A phenylalanine in a proline-rich loop of the target, an abasic site processing protein from Burkholderiales, lies against the first helix of a 67-residue minibinder. The binder's second helix meets a mix of charged and nonpolar side chains, and its tail reaches a tryptophan. All structures and binding effects described here are computed, not measured.

Target sequence: MCNRYETPDELAVQRYWQVGRQDATAPWPRGVFPRAPGPFIRRAREAAGYERELVVGQWGLIPWFAKEAKLKYPTNNARSEELEQKASYKEPWKRGQRCIIPAATFDEPNWETGHNVWWRFRRTDGDPWGLAGLWNTWTDKATGEVLESYTMLTINADEHPLMRRMHKPDPKASADHPDKRSVIPLDPSDFDRWLEGTPAQARALLRLAPVEVFDAGPASD

Starting binder sequence: MSEHARSYLGFAIAYLRLAREVARSPMAGTREGQALRAKYMRRALFSLSFAIDWIEAHPDGSDDPDR

In silico complex, binder last:
Amino acid sequence: MCNRYETPDELAVQRYWQVGRQDATAPWPRGVFPRAPGPFIRRAREAAGYERELVVGQWGLIPWFAKEAKLKYPTNNARSEELEQKASYKEPWKRGQRCIIPAATFDEPNWETGHNVWWRFRRTDGDPWGLAGLWNTWTDKATGEVLESYTMLTINADEHPLMRRMHKPDPKASADHPDKRSVIPLDPSDFDRWLEGTPAQARALLRLAPVEVFDAGPASD
Amino acid sequence: MSEHARSYLGFAIAYLRLAREVARSPMAGTREGQALRAKYMRRALFSLSFAIDWIEAHPDGSDDPDR
């Protein structure tokens, strides 16, 4: 599962998706880590008609039932196969709270050498990644503070010739079912359908990206 | 310092600077200004708490969550 990524420059995101921030007081995050601020794009809630908006919120979805913003368990990744069964993700999915997560790169651990070598993934065409996600707005009942958060969706990648090479082998998994995960890059032609479509239309977009889309290799840093 | 810890600390510092700007502004004595200052201080504390958690869990300064 993905646990770190890099953002594109904010101006590049604004130009590519034709969006801007309502609340620009938070710094633009560069390296994004679990529970840290990160950017996401959603359908605007207040526009007259369907517009996109750019939000900086926590990479770690805060579900409606949370008593406090600092959760005792991670929510920066969500298995797309289990959204309707998981308490943290069921309501955001049902309500159509889908988002696009802009990334210049994302990193995945590679253990083929017997120890971790971080691999870095860019799009082959040089454009930013648009990764599928879910978002939530949570209100702290004690303080009245409103917090935005999101999770990055993953999908089984056991059949993906590149993504199945990533992560540490799970000693409990079989060679036939290693439970490998991939982020879900959206095709640019699907951005509107992902943000605005029905749940059935959105679910049809939850698929492995072709190997050719990924430009990946050991991270130099 | 690890990239994780540096990132969390950087956000904590940014929010403390915002809280200080509110404290120096014409809003400082208002209910709205006091609420905004408290919000930024809570966000700073939140980010700092993750920096501390990371440093304590990775005393060698690693960015590898599995170490």

Each design is made from, and compared with, the working design, which is the best so far and initially the starting binder.

## Design 1: Arg42Phe

Arg42Phe, in the binder's second helix, is predicted to impair binding severely. The arginine rests against target Thr143 and forms a salt bridge with target Glu145. Phenylalanine cannot pair with that carboxylate, which may be why the complex no longer models reliably.

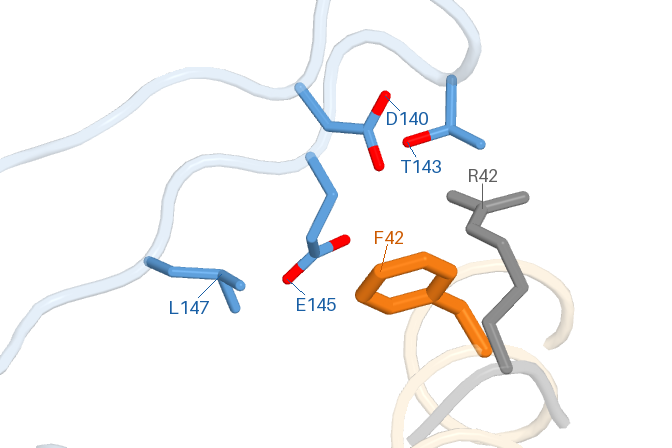
Arg42Phe beside target Thr143, Glu145 and Leu147, with the old side chain gray, the new one orange and target residues blue. Here and below, any dashes link polar atoms that lie close in one sampled model; some don't hold up in repeat predictions, and the text doesn't count them.

## Design 2: Phe50Asp

Phe50Asp scores below the working design. The binder's ring, in the second helix, lies against target Arg35 and Lys70. Aspartate forms salt bridges with both, and binder Phe46 gains contact with Arg35, yet these apparently fail to replace the ring's broad nonpolar surface.

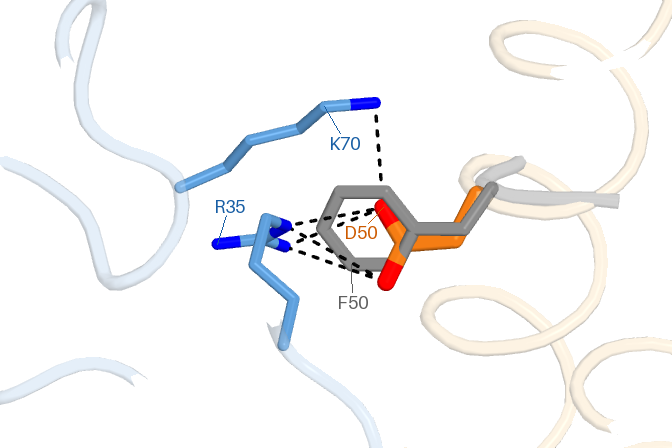
Phe50Asp with target Arg35 and Lys70.

## Design 3: Glu3Tyr

With Glu3Tyr, the modelled interface deteriorates sharply. The glutamate, early in the binder's first helix, leans on target Phe33. A second aromatic ring might seem a natural partner, but the variant has no dependable placement, leaving the cause unclear.

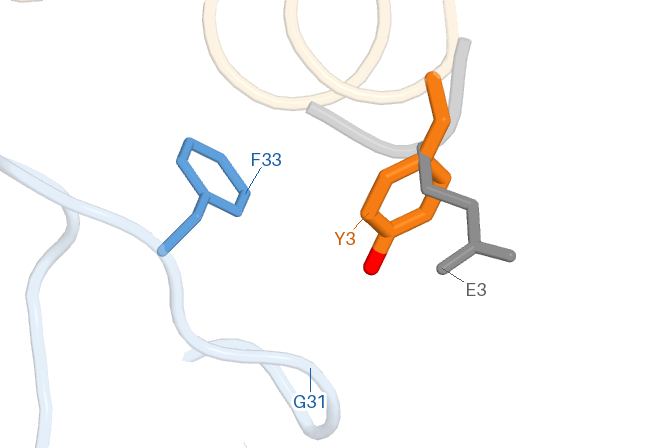
Glu3Tyr near target Gly31 and Phe33.

## Design 4: Tyr8Phe

Tyr8Phe leaves predicted affinity about level and is not kept. In the binder's first helix, tyrosine contacts target Phe33 and Ala36 and hydrogen-bonds to the backbone of target Pro34. Phenylalanine, lacking the hydroxyl, sits against target Arg35 and Ala36. Binder His4 picks up a hydrogen bond to the Pro34 backbone, perhaps compensating.

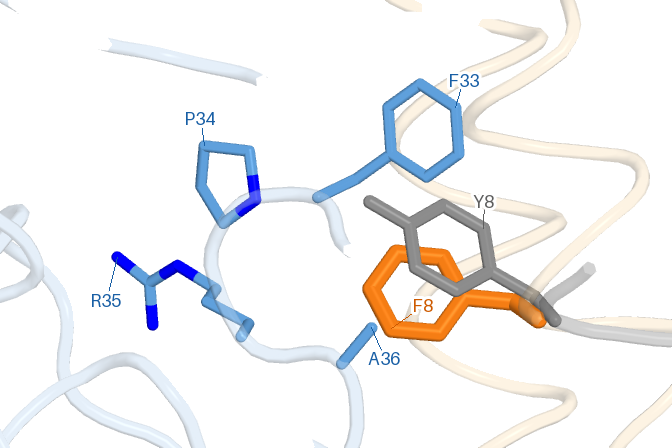
Tyr8Phe alongside target Phe33, Pro34, Arg35 and Ala36.

## Design 5: Tyr40His

Tyr40His scores on a par with the working design, which stays unchanged. The tyrosine, in the binder's second helix, only grazes target Thr25, and histidine makes no consistent contact, suggesting that this position contributes little.

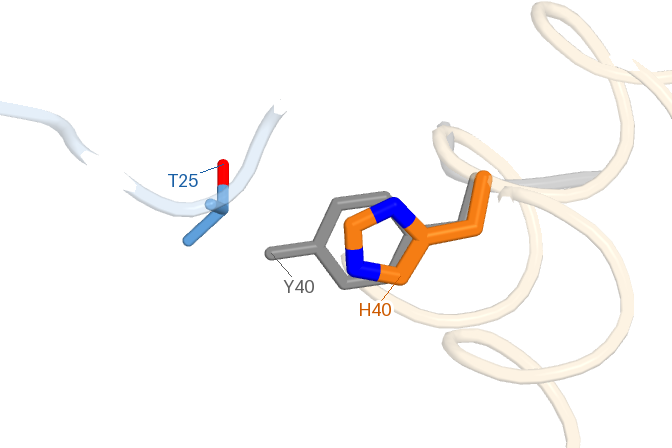
Tyr40His and target Thr25.

## Design 6: Arg42Val

Arg42Val is expected to reduce affinity greatly. Short, uncharged valine offers neither arginine's reach toward target Thr143 nor its attraction to target Glu145. Those losses plausibly explain why no credible complex emerges.

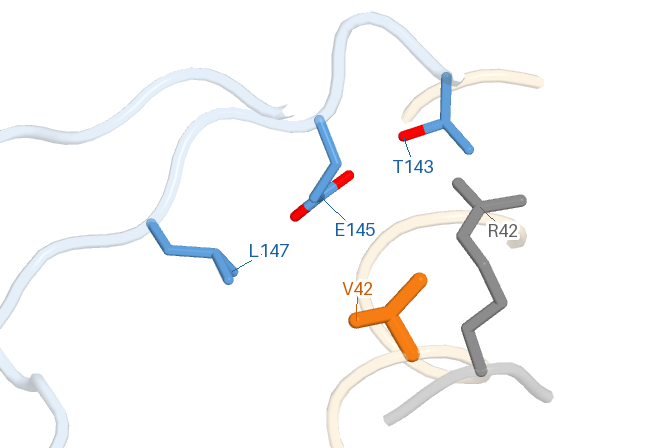
Arg42Val facing target Thr143, Glu145 and Leu147.

## Design 7: Phe46Trp

Phe46Trp scores far below the working design. The phenylalanine, in the binder's second helix, nestles against target Gln58, Ala69 and Lys70. The larger indole may not fit there, although the variant's placement is too uncertain to show a clash.

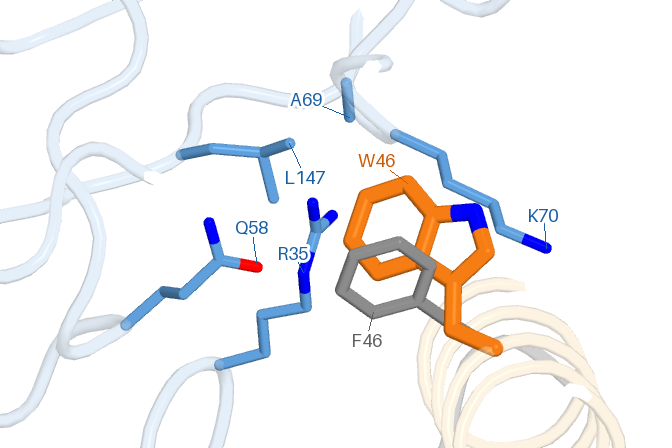
Phe46Trp among target Arg35, Gln58, Ala69, Lys70 and Leu147.

## Design 8: Ser7Ile

Ser7Ile is predicted to impair binding markedly. The small serine of the binder's first helix sits against target Phe33. With isoleucine the binding mode becomes uncertain, possibly because a branched side chain crowds this close approach.

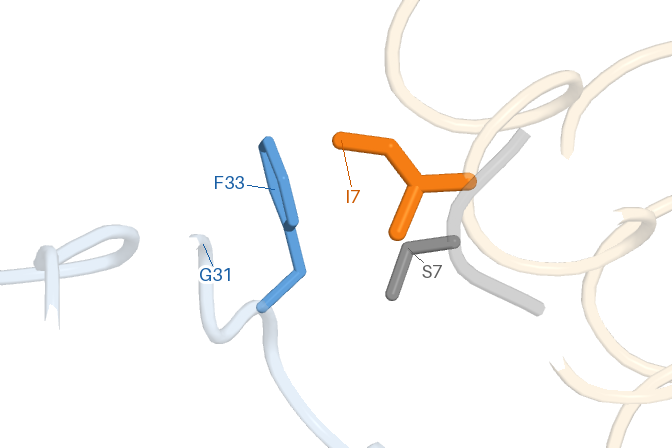
Ser7Ile next to target Gly31 and Phe33.

## Design 9: Asp64Met

Predicted binding hardly changes with Asp64Met, and the edit is dropped. In the binder's tail, aspartate brushes target Asn116 and Trp118. Methionine settles against Asn116, but nonpolar contact with this polar residue seems to add little.

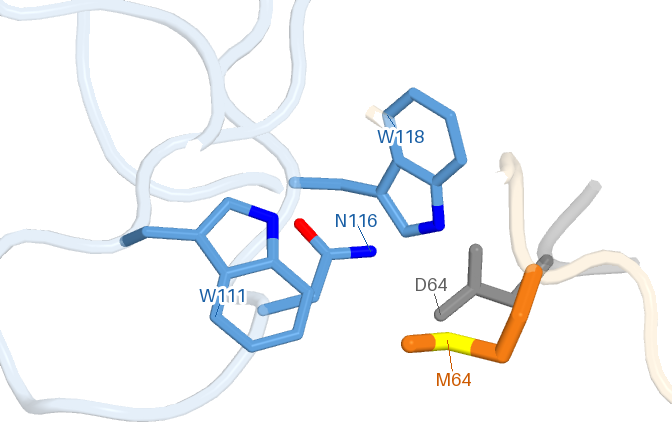
Asp64Met near target Trp111, Asn116 and Trp118.

## Design 10: Arg42Lys

Arg42Lys is expected to reduce affinity, though less than the earlier edits at this position. Lysine keeps the positive charge but only skims target Thr143 and Glu145, and the salt bridge disappears. Arginine's extra length and broad guanidinium group therefore appear to matter as well as its charge.

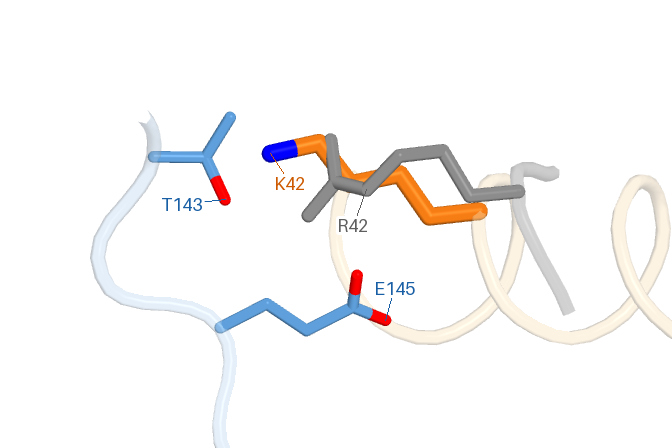
Arg42Lys with target Thr143 and Glu145.

## Design 11: Asp63Lys

The modelled interface deteriorates with Asp63Lys. The aspartate in the binder's tail has fleeting contact with target Arg4 and Trp118, while lysine has no steady partner. Repulsion from that arginine is conceivable, but such faint contacts do not settle the cause.

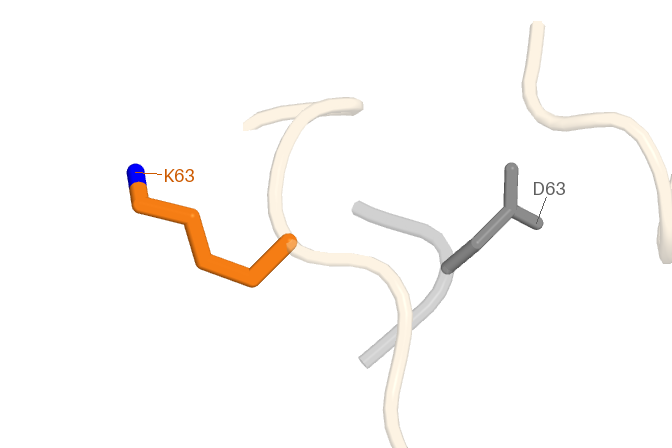
Asp63Lys, with the old binder laid onto the new pose and no target residue close enough to draw.

## Design 12: Phe50Pro

Phe50Pro scores below the working design. Proline keeps the ring's contact with target Arg35 but not with target Lys70, which binder Phe46 and Ser49 also release. New polar contacts, including salt bridges from binder Asp53 to Arg35 and binder Asp63 to target Arg4, do not make up the difference. As with aspartate, the missing ring is a likely cause, and proline may also distort the helix.

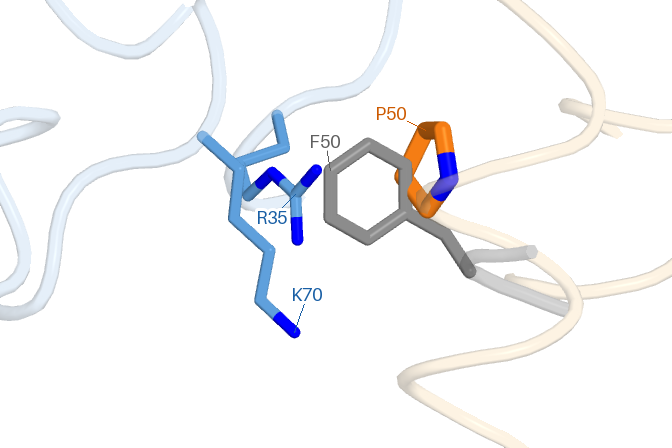
Phe50Pro beside target Arg35 and Lys70.

## Design 13: Phe11Met

Phe11Met is predicted to improve binding substantially and is carried into the working design. Phenylalanine, in the binder's first helix, contacts target Pro27, Pro29 and Pro37. Methionine keeps these partners and adds target Trp28, probably because its flexible, nonpolar chain follows the surface better than a rigid ring. Elsewhere, binder Arg42 and Arg43 gain packing with target Glu145 and Leu147, respectively, while binder Tyr8 leaves target Ala36.

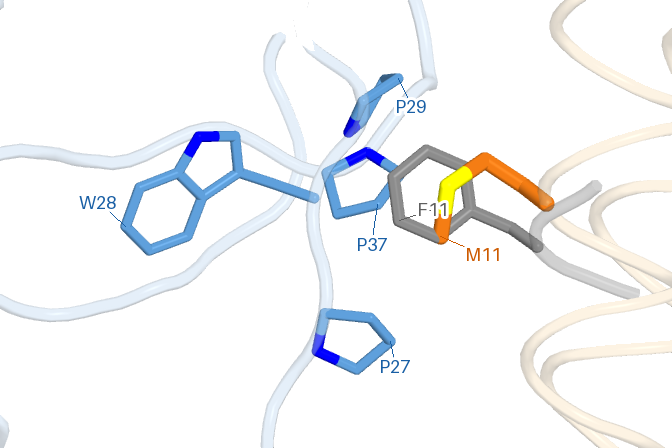
Phe11Met among target Pro27, Trp28, Pro29 and Pro37.

## Design 14: Met11Gly

Met11Gly scores far below the new working design. Glycine has no side chain to cover target Pro27, Trp28, Pro29 and Pro37, and it tends to destabilize helices. Either could explain why the binder finds no reliable position.

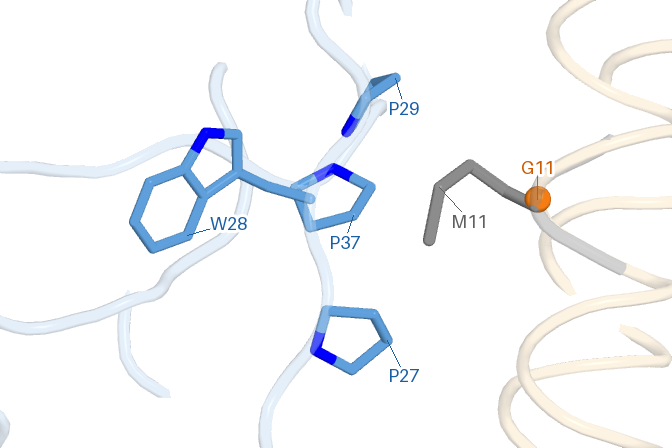
Met11Gly, with the variant laid onto the earlier design's pose, near target Pro27, Trp28, Pro29 and Pro37.

## Design 15: Asp64Leu

Asp64Leu makes no appreciable difference to expected affinity and is not retained. The binder's aspartate now lightly touches target Trp111 and Asn116, and leucine rests against Asn116. As with methionine, a nonpolar side chain here seems tolerated without benefit.

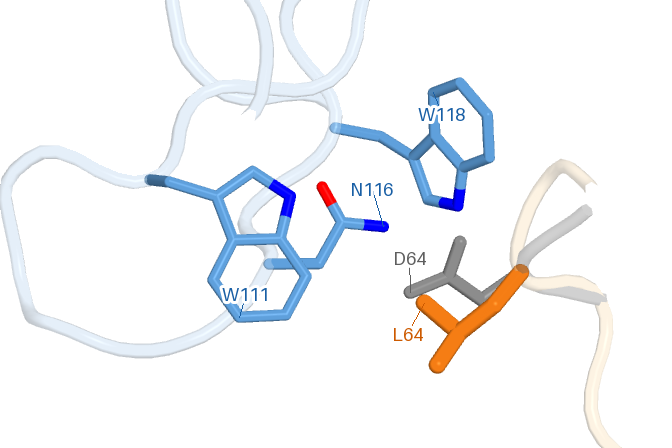
Asp64Leu near target Trp111, Asn116 and Trp118.

## Design 16: Arg42Glu

Under Arg42Glu, the modelled interface deteriorates severely. Arginine lies against target Thr143 and Glu145 and pairs with the latter's charge. Glutamate would exchange that attraction for repulsion, a likely reason that no trustworthy complex is obtained.

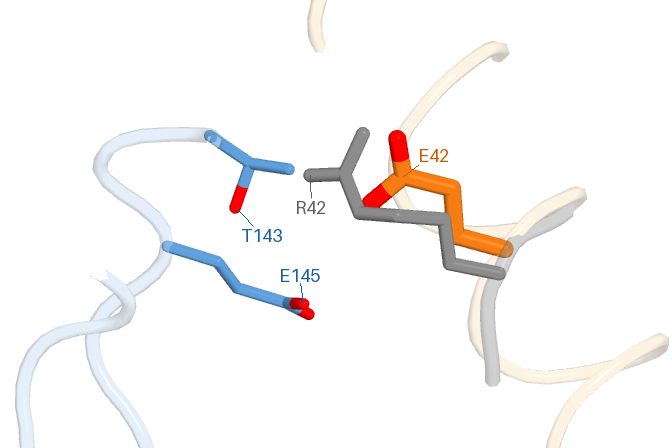
Arg42Glu opposite target Thr143 and Glu145.

## Design 17: Ser49Tyr

Ser49Tyr is expected to reduce affinity steeply. The serine, in the binder's second helix, hydrogen-bonds to target Lys70. Tyrosine carries its hydroxyl much farther out on a bulky ring, which may break that bond or crowd the lysine, but the variant's pose is too doubtful to tell.

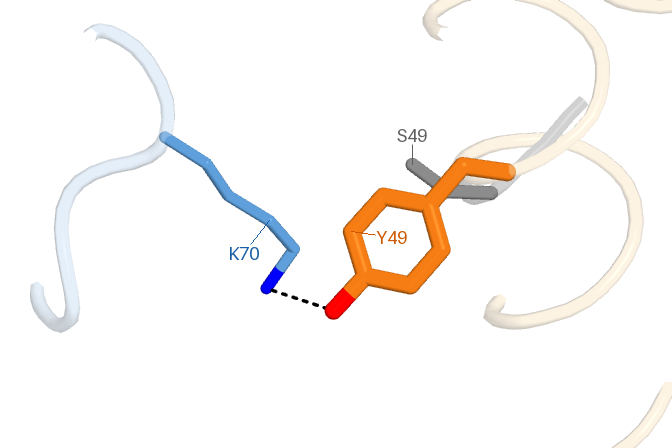
Ser49Tyr with target Lys70.

## Design 18: His4Arg

His4Arg is expected to enhance affinity and joins the working design. Histidine, in the binder's first helix, contacts target Phe33, and the longer arginine extends to target Pro34 as well. The binder's tail also engages further: Asp64 meets target Asn116, Pro65 meets target Pro109, and Asp66 hydrogen-bonds to target His167. Both the added reach and these distant changes may contribute.

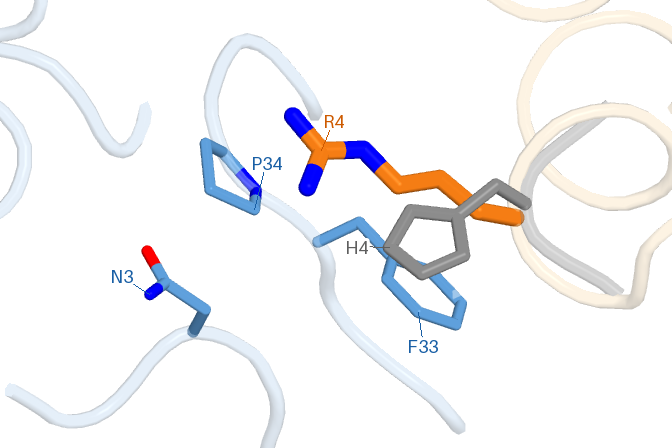
His4Arg beside target Asn3, Phe33 and Pro34.

## What the target favors

The best design overall carries His4Arg/Phe11Met. It scores far above the starting binder, and its interface is predicted with confidence.

Final binder sequence: MSERARSYLGMAIAYLRLAREVARSPMAGTREGQALRAKYMRRALFSLSFAIDWIEAHPDGSDDPDR

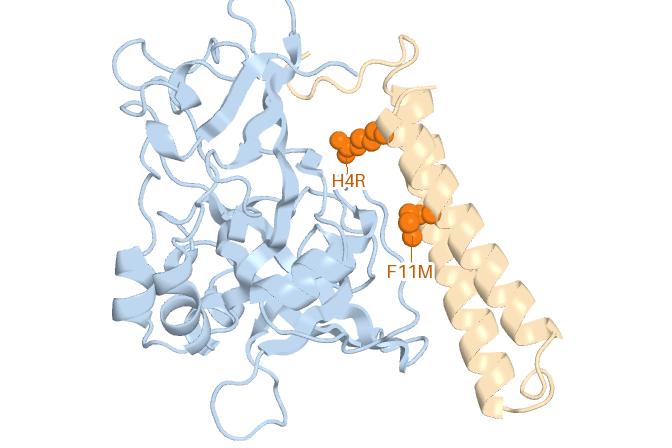
The final complex, with the target pale blue, the binder pale orange and the side chains that differ from the start as orange spheres.

On the binder's first helix, the predictions favor a flexible, nonpolar methionine at position 11 against target Pro27, Trp28, Pro29 and Pro37. Around target Phe33, they favor a long arginine at binder position 4, a small serine at 7 and glutamate at 3, which in the final model also forms a salt bridge with target Arg4. Binder position 8 accepts tyrosine or phenylalanine.

On the second helix, they favor arginine at position 42, paired with target Glu145, for which even lysine is a poorer substitute. Target Lys70 is best served, among the residues tried, by binder Phe46 and Phe50 lying alongside it and binder Ser49 accepting a hydrogen bond. Binder Arg43 and Asp53 add salt bridges to Glu145 and Lys70, respectively, but neither was varied. Binder positions 40 and 64 tolerate the substitutions tried, without predicted gain.

The predictions argue against added bulk at binder positions 3, 7, 46 and 49, removing the side chain at 11, replacing Arg42 and reversing the charge at 63. They also disfavor giving up the ring at 50, even in exchange for new salt bridges.